Researcher: The target is a type II toxin-antitoxin system RelE/ParE family toxin from Atopobiaceae: MACEVVVTDEAKEDLDAAVLYLTESLGVPAAAGDLLDAFDGFVAKVEAFPLMYPTARESRLARLGYRKAALEGYLALYRVKGEKVYVAHVFHQSQDYARLV

The starting nanobody, numbered sequentially along its chain, is: QVQLVESGGGLVQAGGSLRLSCAASGRISKSDLMGWYRQAPGKQRELVAAIDSDDMAGYGDFVKGRFTISRGNAKNTVYLQMNSLSVEDTAVYYCAAIVPRRYLEYRSTVKPTIYWGQGTQVTVSS

Computed backbone of the complex, before any changes:
Amino acid sequence: MACEVVVTDEAKEDLDAAVLYLTESLGVPAAAGDLLDAFDGFVAKVEAFPLMYPTARESRLARLGYRKAALEGYLALYRVKGEKVYVAHVFHQSQDYARLV
Amino acid sequence: QVQLVESGGGLVQAGGSLRLSCAASGRISKSDLMGWYRQAPGKQRELVAAIDSDDMAGYGDFVKGRFTISRGNAKNTVYLQMNSLSVEDTAVYYCAAIVPRRYLEYRSTVKPTIYWGQGTQVTVSS
């Protein structure tokens, strides 16, 4: 059944920081728009199909129950707890995100 | 505005197969989902399958591996291959385009916009 999606304050801050980096540091506001659109699509998908994306391959993240979704050069880490999906982090794919969690 | 046209419905014997097609016209963005819903008489419309622009697909639990959603080449076309059909699969099948809600608007009551086709009847006889 469809799940409620909760985007944590940390994930919101991550997304804001990514948008700021793309717009101010790299000067590519179109890419920031693409990231936000991808995020909206990701939410719609996991709301309908919480288990759609695979479990994270990194052993520490897998033990913590994280699943990983690609978002236009970034990724979202989320967990399913009961009838809710918690979006916990948004990282750039080049970061050492398994150690940052 | 999006228009959706389904085809491929009809009468089939139990155990048989059908392939539904849906052609979309109008704007479909990369973040949109395309999919199939069905509605049997006296029941609520239910999601059968959906597919994203990267060909990631999801299925309702009742599908149990019998149906496959796929996307045509560079076209706004989706297919639903339905195998091992039973009388319980009898329904009107609707193509749908699902436009995600904008997360930044912080309103949990904001719902995604769904564009519907006219529907195609699938009837499975015993």
């Amino acid at each position: 059944m469809a799940c409620e999606v909760v985007v944590t304050d940390e994930a919101k801050e991550d997304l804001d920081a990514a948008v700021l980096y793309l717009t101010e540091s790299l000067g590519v506001p179109a890419a920031a728009g693409d990231l936000l659109d991808a995020f909206d699509g990701f939410v719609a998908k996991v709301e309908a199909f919480p288990l759609m994306y695979p479990t994270a391959r990194e052993s520490r993240l897998a033990r913590l129950g994280y699943r990983k979704a690609a978002l236009e050069g970034y990724l979202a880490l989320y967990r399913v707890k009961g009838e809710k999906v918690y979006v916990a982090h948004v990282f750039h794919q080049s970061q050492d995100y398994a150690r940052l969690v | 505005q999006v228009q959706l046209v389904e085809s491929g419905g009809g009468l089939v014997q139990a155990g048989g197969s059908l392939r539904l097609s849906c052609a979309a016209s109008g704007r479909i963005s990369k973040s949109d989902l395309m999919g199939w819903y069905r509605q049997a008489p006296g029941k609520q419309r239910e999601l059968v399958a959906a597919i994203d622009s990267d060909d990631m697909a999801g299925y309702g639990d009742f599908v149990k591996g019998r149906f496959t959603i796929s996307r045509g080449n560079a076209k706004n076309t989706v297919y639903l291959q339905m195998n091992s059909l039973s009388v319980e699969d009898t329904a009107v099948y609707y193509c749908a385009a699902i436009v995600p809600r904008r997360y930044l608007e912080y309103r949990s009551t904001v719902k995604p916009t769904i564009y519907w086709g006219q529907g195609t009847q699938v009837t499975v006889s015993s």

Modeller: Every structure and outcome here is computed, not measured.

Researcher: What is the expected affinity change for the G58S/P100V variant?

Modeller: A large decrease, so the start remains the working design. Binder Gly58 in CDR2 grazes target Phe49 and Met52, while Pro100 in CDR3 rests against the target's helical Asp40, Gly41 and Ala44. The variant has no reliable pose, and neither mutation can be blamed alone.

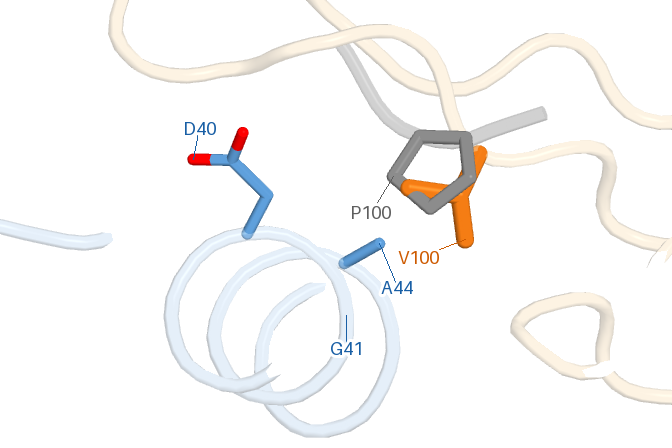
P100V beside target Asp40, Gly41 and Ala44, with the old side chain gray, the new one orange and target residues blue. In every panel, a dashed line is a polar contact in that particular model; the text counts only contacts that most of the models share.

Researcher: Would M34L/D55G hurt how this binder sticks to the target?

Modeller: No, it is predicted to help, and it becomes the working design. Neither position, in CDR1 and CDR2 respectively, holds a steady target contact before or after, and binder Arg102 loses its salt bridge to target Asp37. The contacts don't explain the gain.

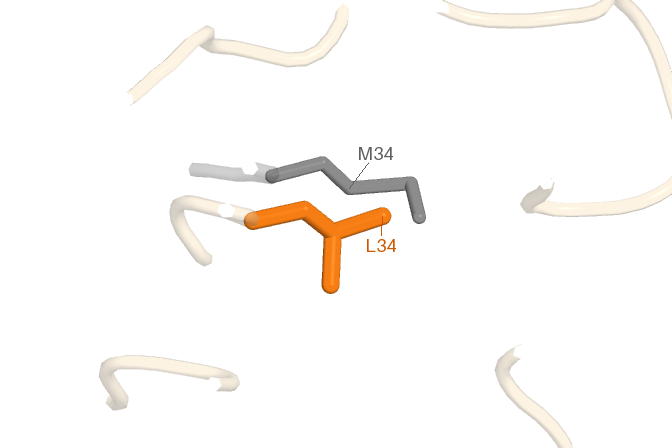
M34L, with no target residue close enough to draw.

Researcher: How would L33S/Y103R change the binder's engagement with the target?

Modeller: It greatly weakens predicted engagement. Binder Leu33 lies against target Lys45. In CDR3, Tyr103 contacts target Lys12, Leu15 and Phe39, and its backbone hydrogen-bonds to Asp40. The variant cannot be placed confidently. Lost nonpolar packing is a plausible cause, at either position or both.

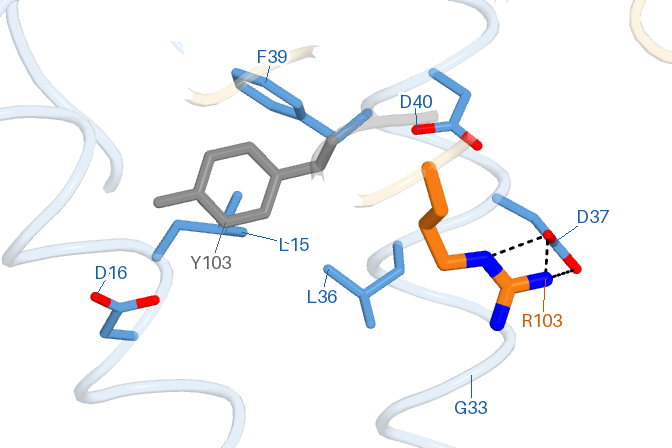
Y103R near target Leu15, Asp16, Phe39 and Asp40.

Researcher: What affinity change is expected from G58D?

Modeller: A decrease. Glycine only brushes the target's loop residues Phe49 and Met52, whereas aspartate presses against them. Putting a charge against these nonpolar side chains probably costs more than the added contact returns.

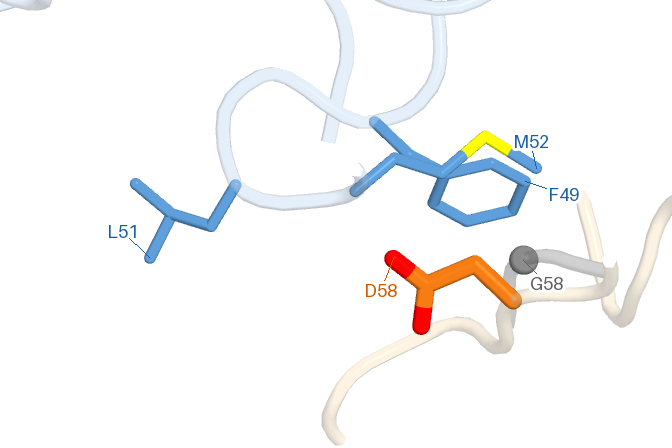
G58D beside target Phe49, Leu51 and Met52.

Researcher: Would Y103M hurt binding?

Modeller: No real effect is predicted, and the working design keeps tyrosine. Methionine retains the packing against target Phe39 and the backbone hydrogen bond to Asp40, while trading Lys12 and Leu15 for Val43. A flexible hydrophobic side chain seems an adequate substitute in this setting.

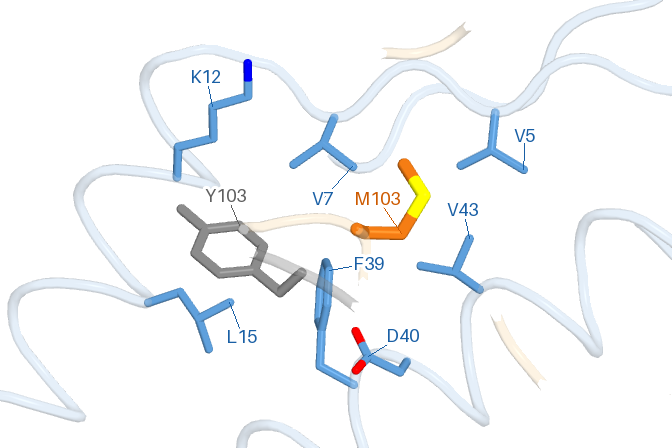
Y103M among target Lys12, Leu15, Phe39, Asp40 and Val43.

Researcher: How would A50W/R101K change engagement?

Modeller: It sharply weakens modelled engagement. Binder Ala50 in CDR2 sits against target Phe49, and tryptophan also reaches Ala44 and Ala48. In CDR3, Arg101's salt bridge to target Glu47 gives way to a lysine that skims Asp40. The pose shifts, bringing binder Ser31 and Arg102 onto target Asp37. Crowding or the lost bridge could be responsible, but this step cannot separate them.

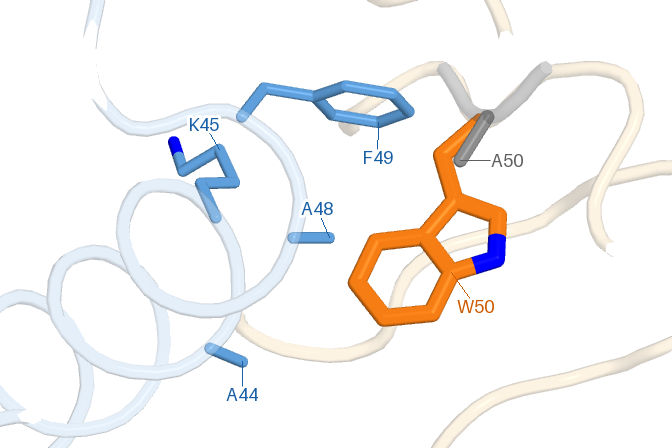
A50W beside target Ala44, Lys45, Ala48 and Phe49.

Researcher: What is the expected affinity change for D52W?

Modeller: A decrease. Binder Asp52 in CDR2 packs against target Lys45 and forms a salt bridge with it. Tryptophan contacts target Lys45, Phe49 and Met52, but offers no opposing charge. In the shifted pose, binder Asp54 takes over the bridge, Leu33 leaves that lysine, and binder Ser31 and Leu104 meet target Asp37 and Leu36, respectively. The new contacts apparently fail to compensate.

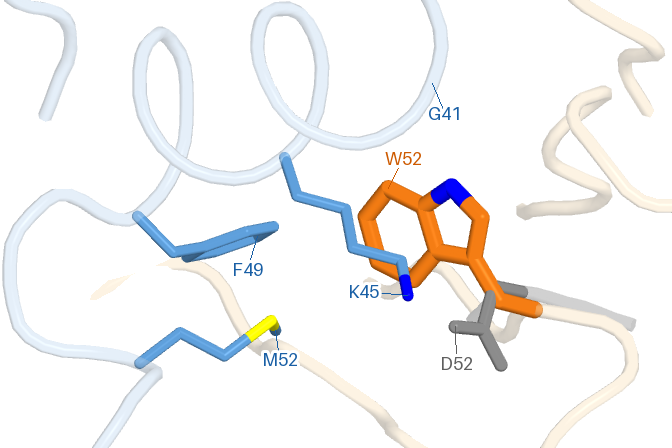
D52W near target Lys45, Phe49 and Met52.

Researcher: Would P100K hurt how the binder sticks?

Modeller: Yes, it's predicted to hurt badly. Proline fits against target Asp40, Gly41 and Ala44, and with lysine no dependable pose emerges. That close approach to the helix probably suits a compact ring, which may also hold CDR3 in shape.

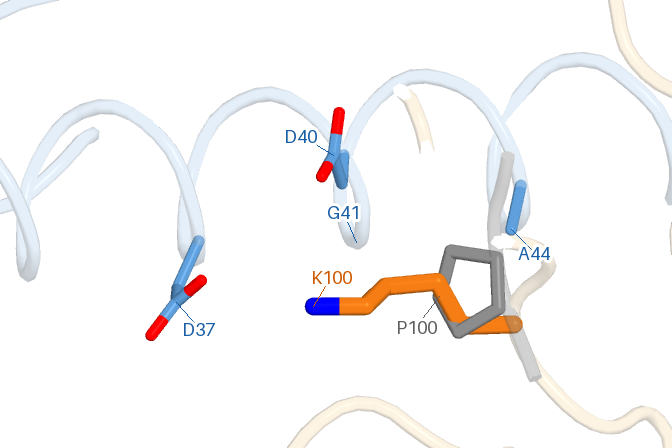
P100K beside target Asp37, Asp40, Gly41 and Ala44.

Researcher: How would P112S alter engagement?

Modeller: It strengthens predicted engagement and joins the working design. Pro112 in CDR3 hardly reaches target Glu47, whereas serine hydrogen-bonds to it through both backbone and side chain. Proline lacks the amide hydrogen and hydroxyl that serine offers a carboxylate, which likely explains the gain. Binder Lys30 and Ser31 also pick up target Asp37, and binder Val110 pairs backbones with the target's strand residue Val5.

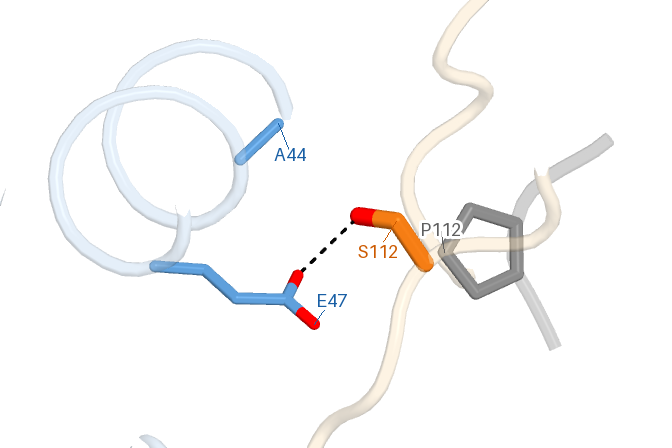
P112S beside target Ala44 and Glu47.

Researcher: What affinity change is expected for Y103M now, with Ser112 in place?

Modeller: A decrease. Tyrosine now packs against target Lys12, Leu15, Leu36 and Phe39, and hydrogen-bonds to Asp16 and the Lys12 backbone. Methionine manages only Phe39, Val43 and the retained backbone bond to Asp40. Other contacts reshuffle: binder Lys30 and Ser31 leave target Asp37, while binder Arg101 regains target Glu47. With tyrosine more fully engaged, there seems to be more to lose.

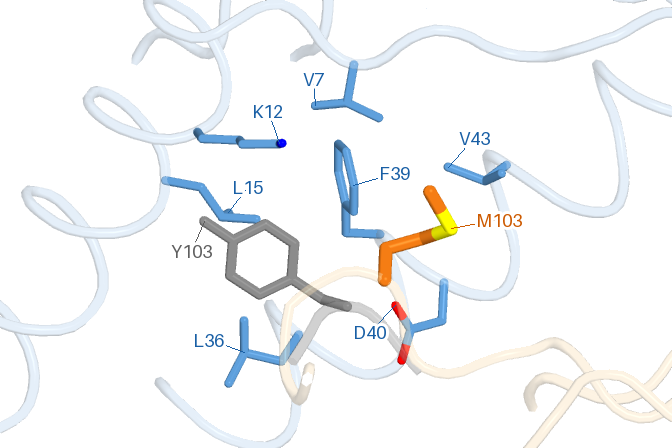
Y103M among target Lys12, Leu15, Leu36, Phe39 and Val43.

Researcher: Would G58Y hurt binding?

Modeller: Yes, the predicted loss is large. Tyrosine turns glycine's glancing contact into packing against target Lys45, Phe49 and Met52. However, binder Met56 comes off target Met52 and Tyr53, and binder Ser31 loses its bond to target Asp37. Since aspartate also fares poorly, there may be little room for a side chain here.

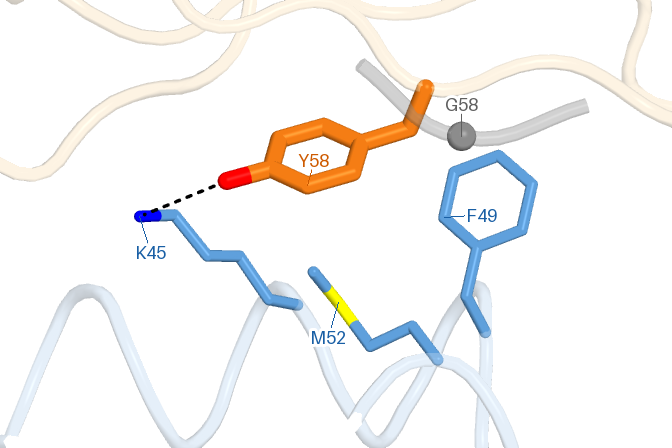
G58Y beside target Lys45, Phe49 and Met52.

Researcher: How would R101P change engagement?

Modeller: It greatly strengthens modelled engagement and is carried forward. Before this step Arg101 only grazes target Asp40, and proline does the same. The gains lie elsewhere: binder Ser31 settles against target Asp40, while binder Tyr106 hydrogen-bonds to that aspartate and packs against target Val43. Proline restricts the backbone, so it may favor a CDR3 shape that fits the helix.

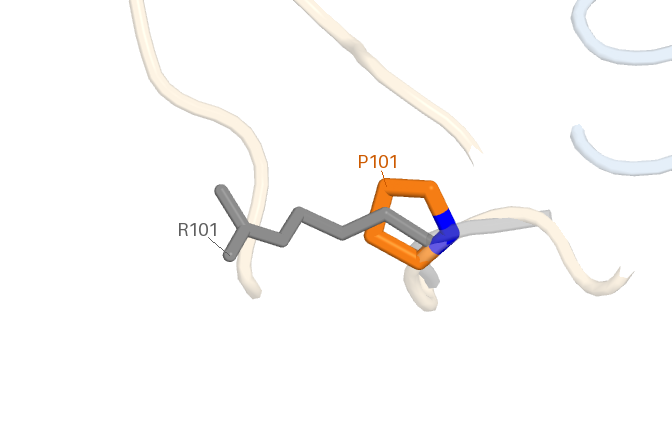
R101P, with no target residue near enough to show.

Researcher: What is the expected affinity change for Y59F?

Modeller: None to speak of, so Tyr59 stays. Either ring at this CDR2 position only brushes target Phe49, suggesting that the hydroxyl contributes little.

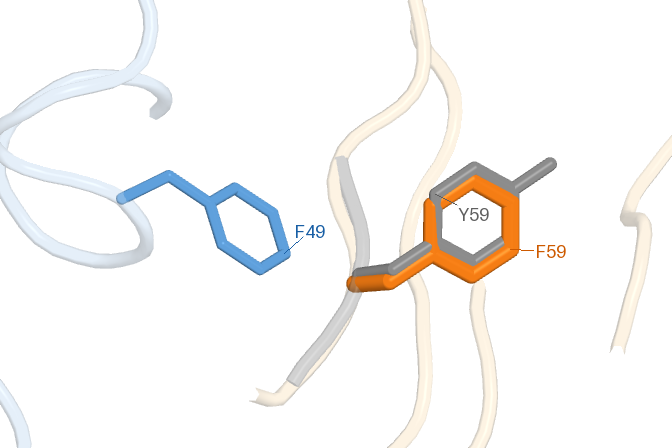
Y59F beside target Phe49.

Researcher: Would A50L hurt how the binder sticks?

Modeller: Yes, it's predicted to hurt severely. Alanine's packing against target Phe49 is replaced by a faint contact with Ala48. Binder Ser31 also swaps its hydrogen bond to target Asp37 for packing. Leucine is probably too bulky to sit where the methyl group does, consistent with the earlier variant containing Trp50.

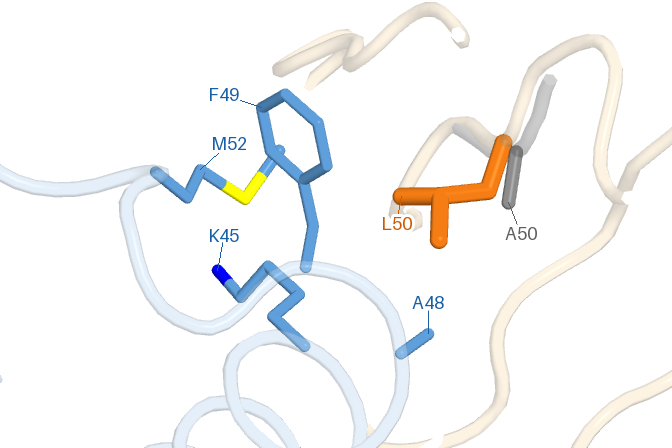
A50L near target Lys45, Ala48, Phe49 and Met52.

Researcher: How would D52E/S112K change engagement?

Modeller: It drastically weakens predicted engagement. Binder Asp52 pairs with target Lys45 and binder Ser112 hydrogen-bonds to target Glu47, but the variant has no trustworthy pose. Both new side chains have suitable charges, so their extra length may be the trouble, though neither mutation is isolated.

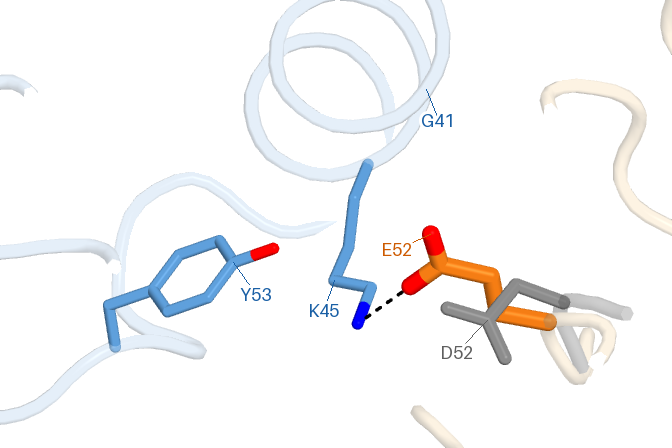
D52E near target Gly41, Lys45 and Tyr53.

Researcher: What affinity change is expected from K111R?

Modeller: Essentially none, so Lys111 stays. This CDR3 lysine skims target Glu47, while arginine forms a salt bridge with Glu4 on a target strand. The cost of stripping water from those charges may cancel the benefit.

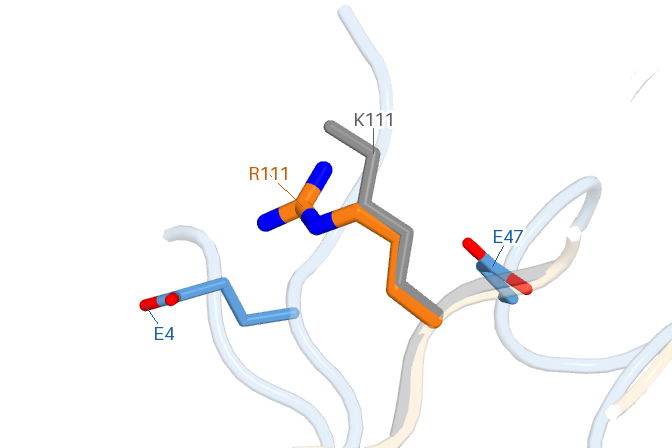
K111R with target Glu4 and Glu47.

Researcher: Which design is best overall?

Modeller: The one carrying M34L/D55G/R101P/P112S, which has a confidently modelled interface and is predicted to bind far better than the start: QVQLVESGGGLVQAGGSLRLSCAASGRISKSDLLGWYRQAPGKQRELVAAIDSDGMAGYGDFVKGRFTISRGNAKNTVYLQMNSLSVEDTAVYYCAAIVPPRYLEYRSTVKSTIYWGQGTQVTVSS

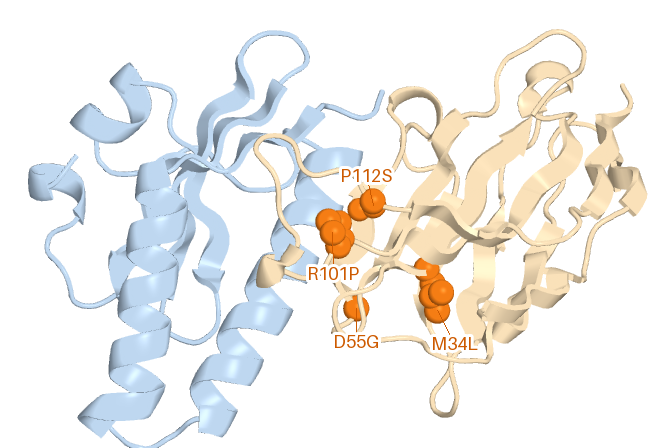
The final complex, with the target pale blue, the binder pale orange and side chains that differ from the start as orange spheres.

Researcher: What does this target want from a binder?

Modeller: The predictions favor a CDR3 fitted to the target's helices. That means prolines at binder positions 100 and 101, and tyrosines at 103 and 106 that pack around target Phe39 while hydrogen-bonding to nearby aspartates. They also favor a small hydrogen-bond donor, Ser112, facing target Glu47, with binder Val110 pairing along the target strand.

Target Lys45 is best met by the binder's short, acidic Asp52 and nonpolar Leu33. The target loop bearing Phe49, Met52 and Tyr53 takes hydrophobic packing from binder Leu47, Ala50 and Met56. The predictions argue for keeping binder positions 50 and 58 tiny, and against lysine at 100 or tryptophan at 52. Extra contact from a larger side chain tends not to pay when it displaces existing contacts.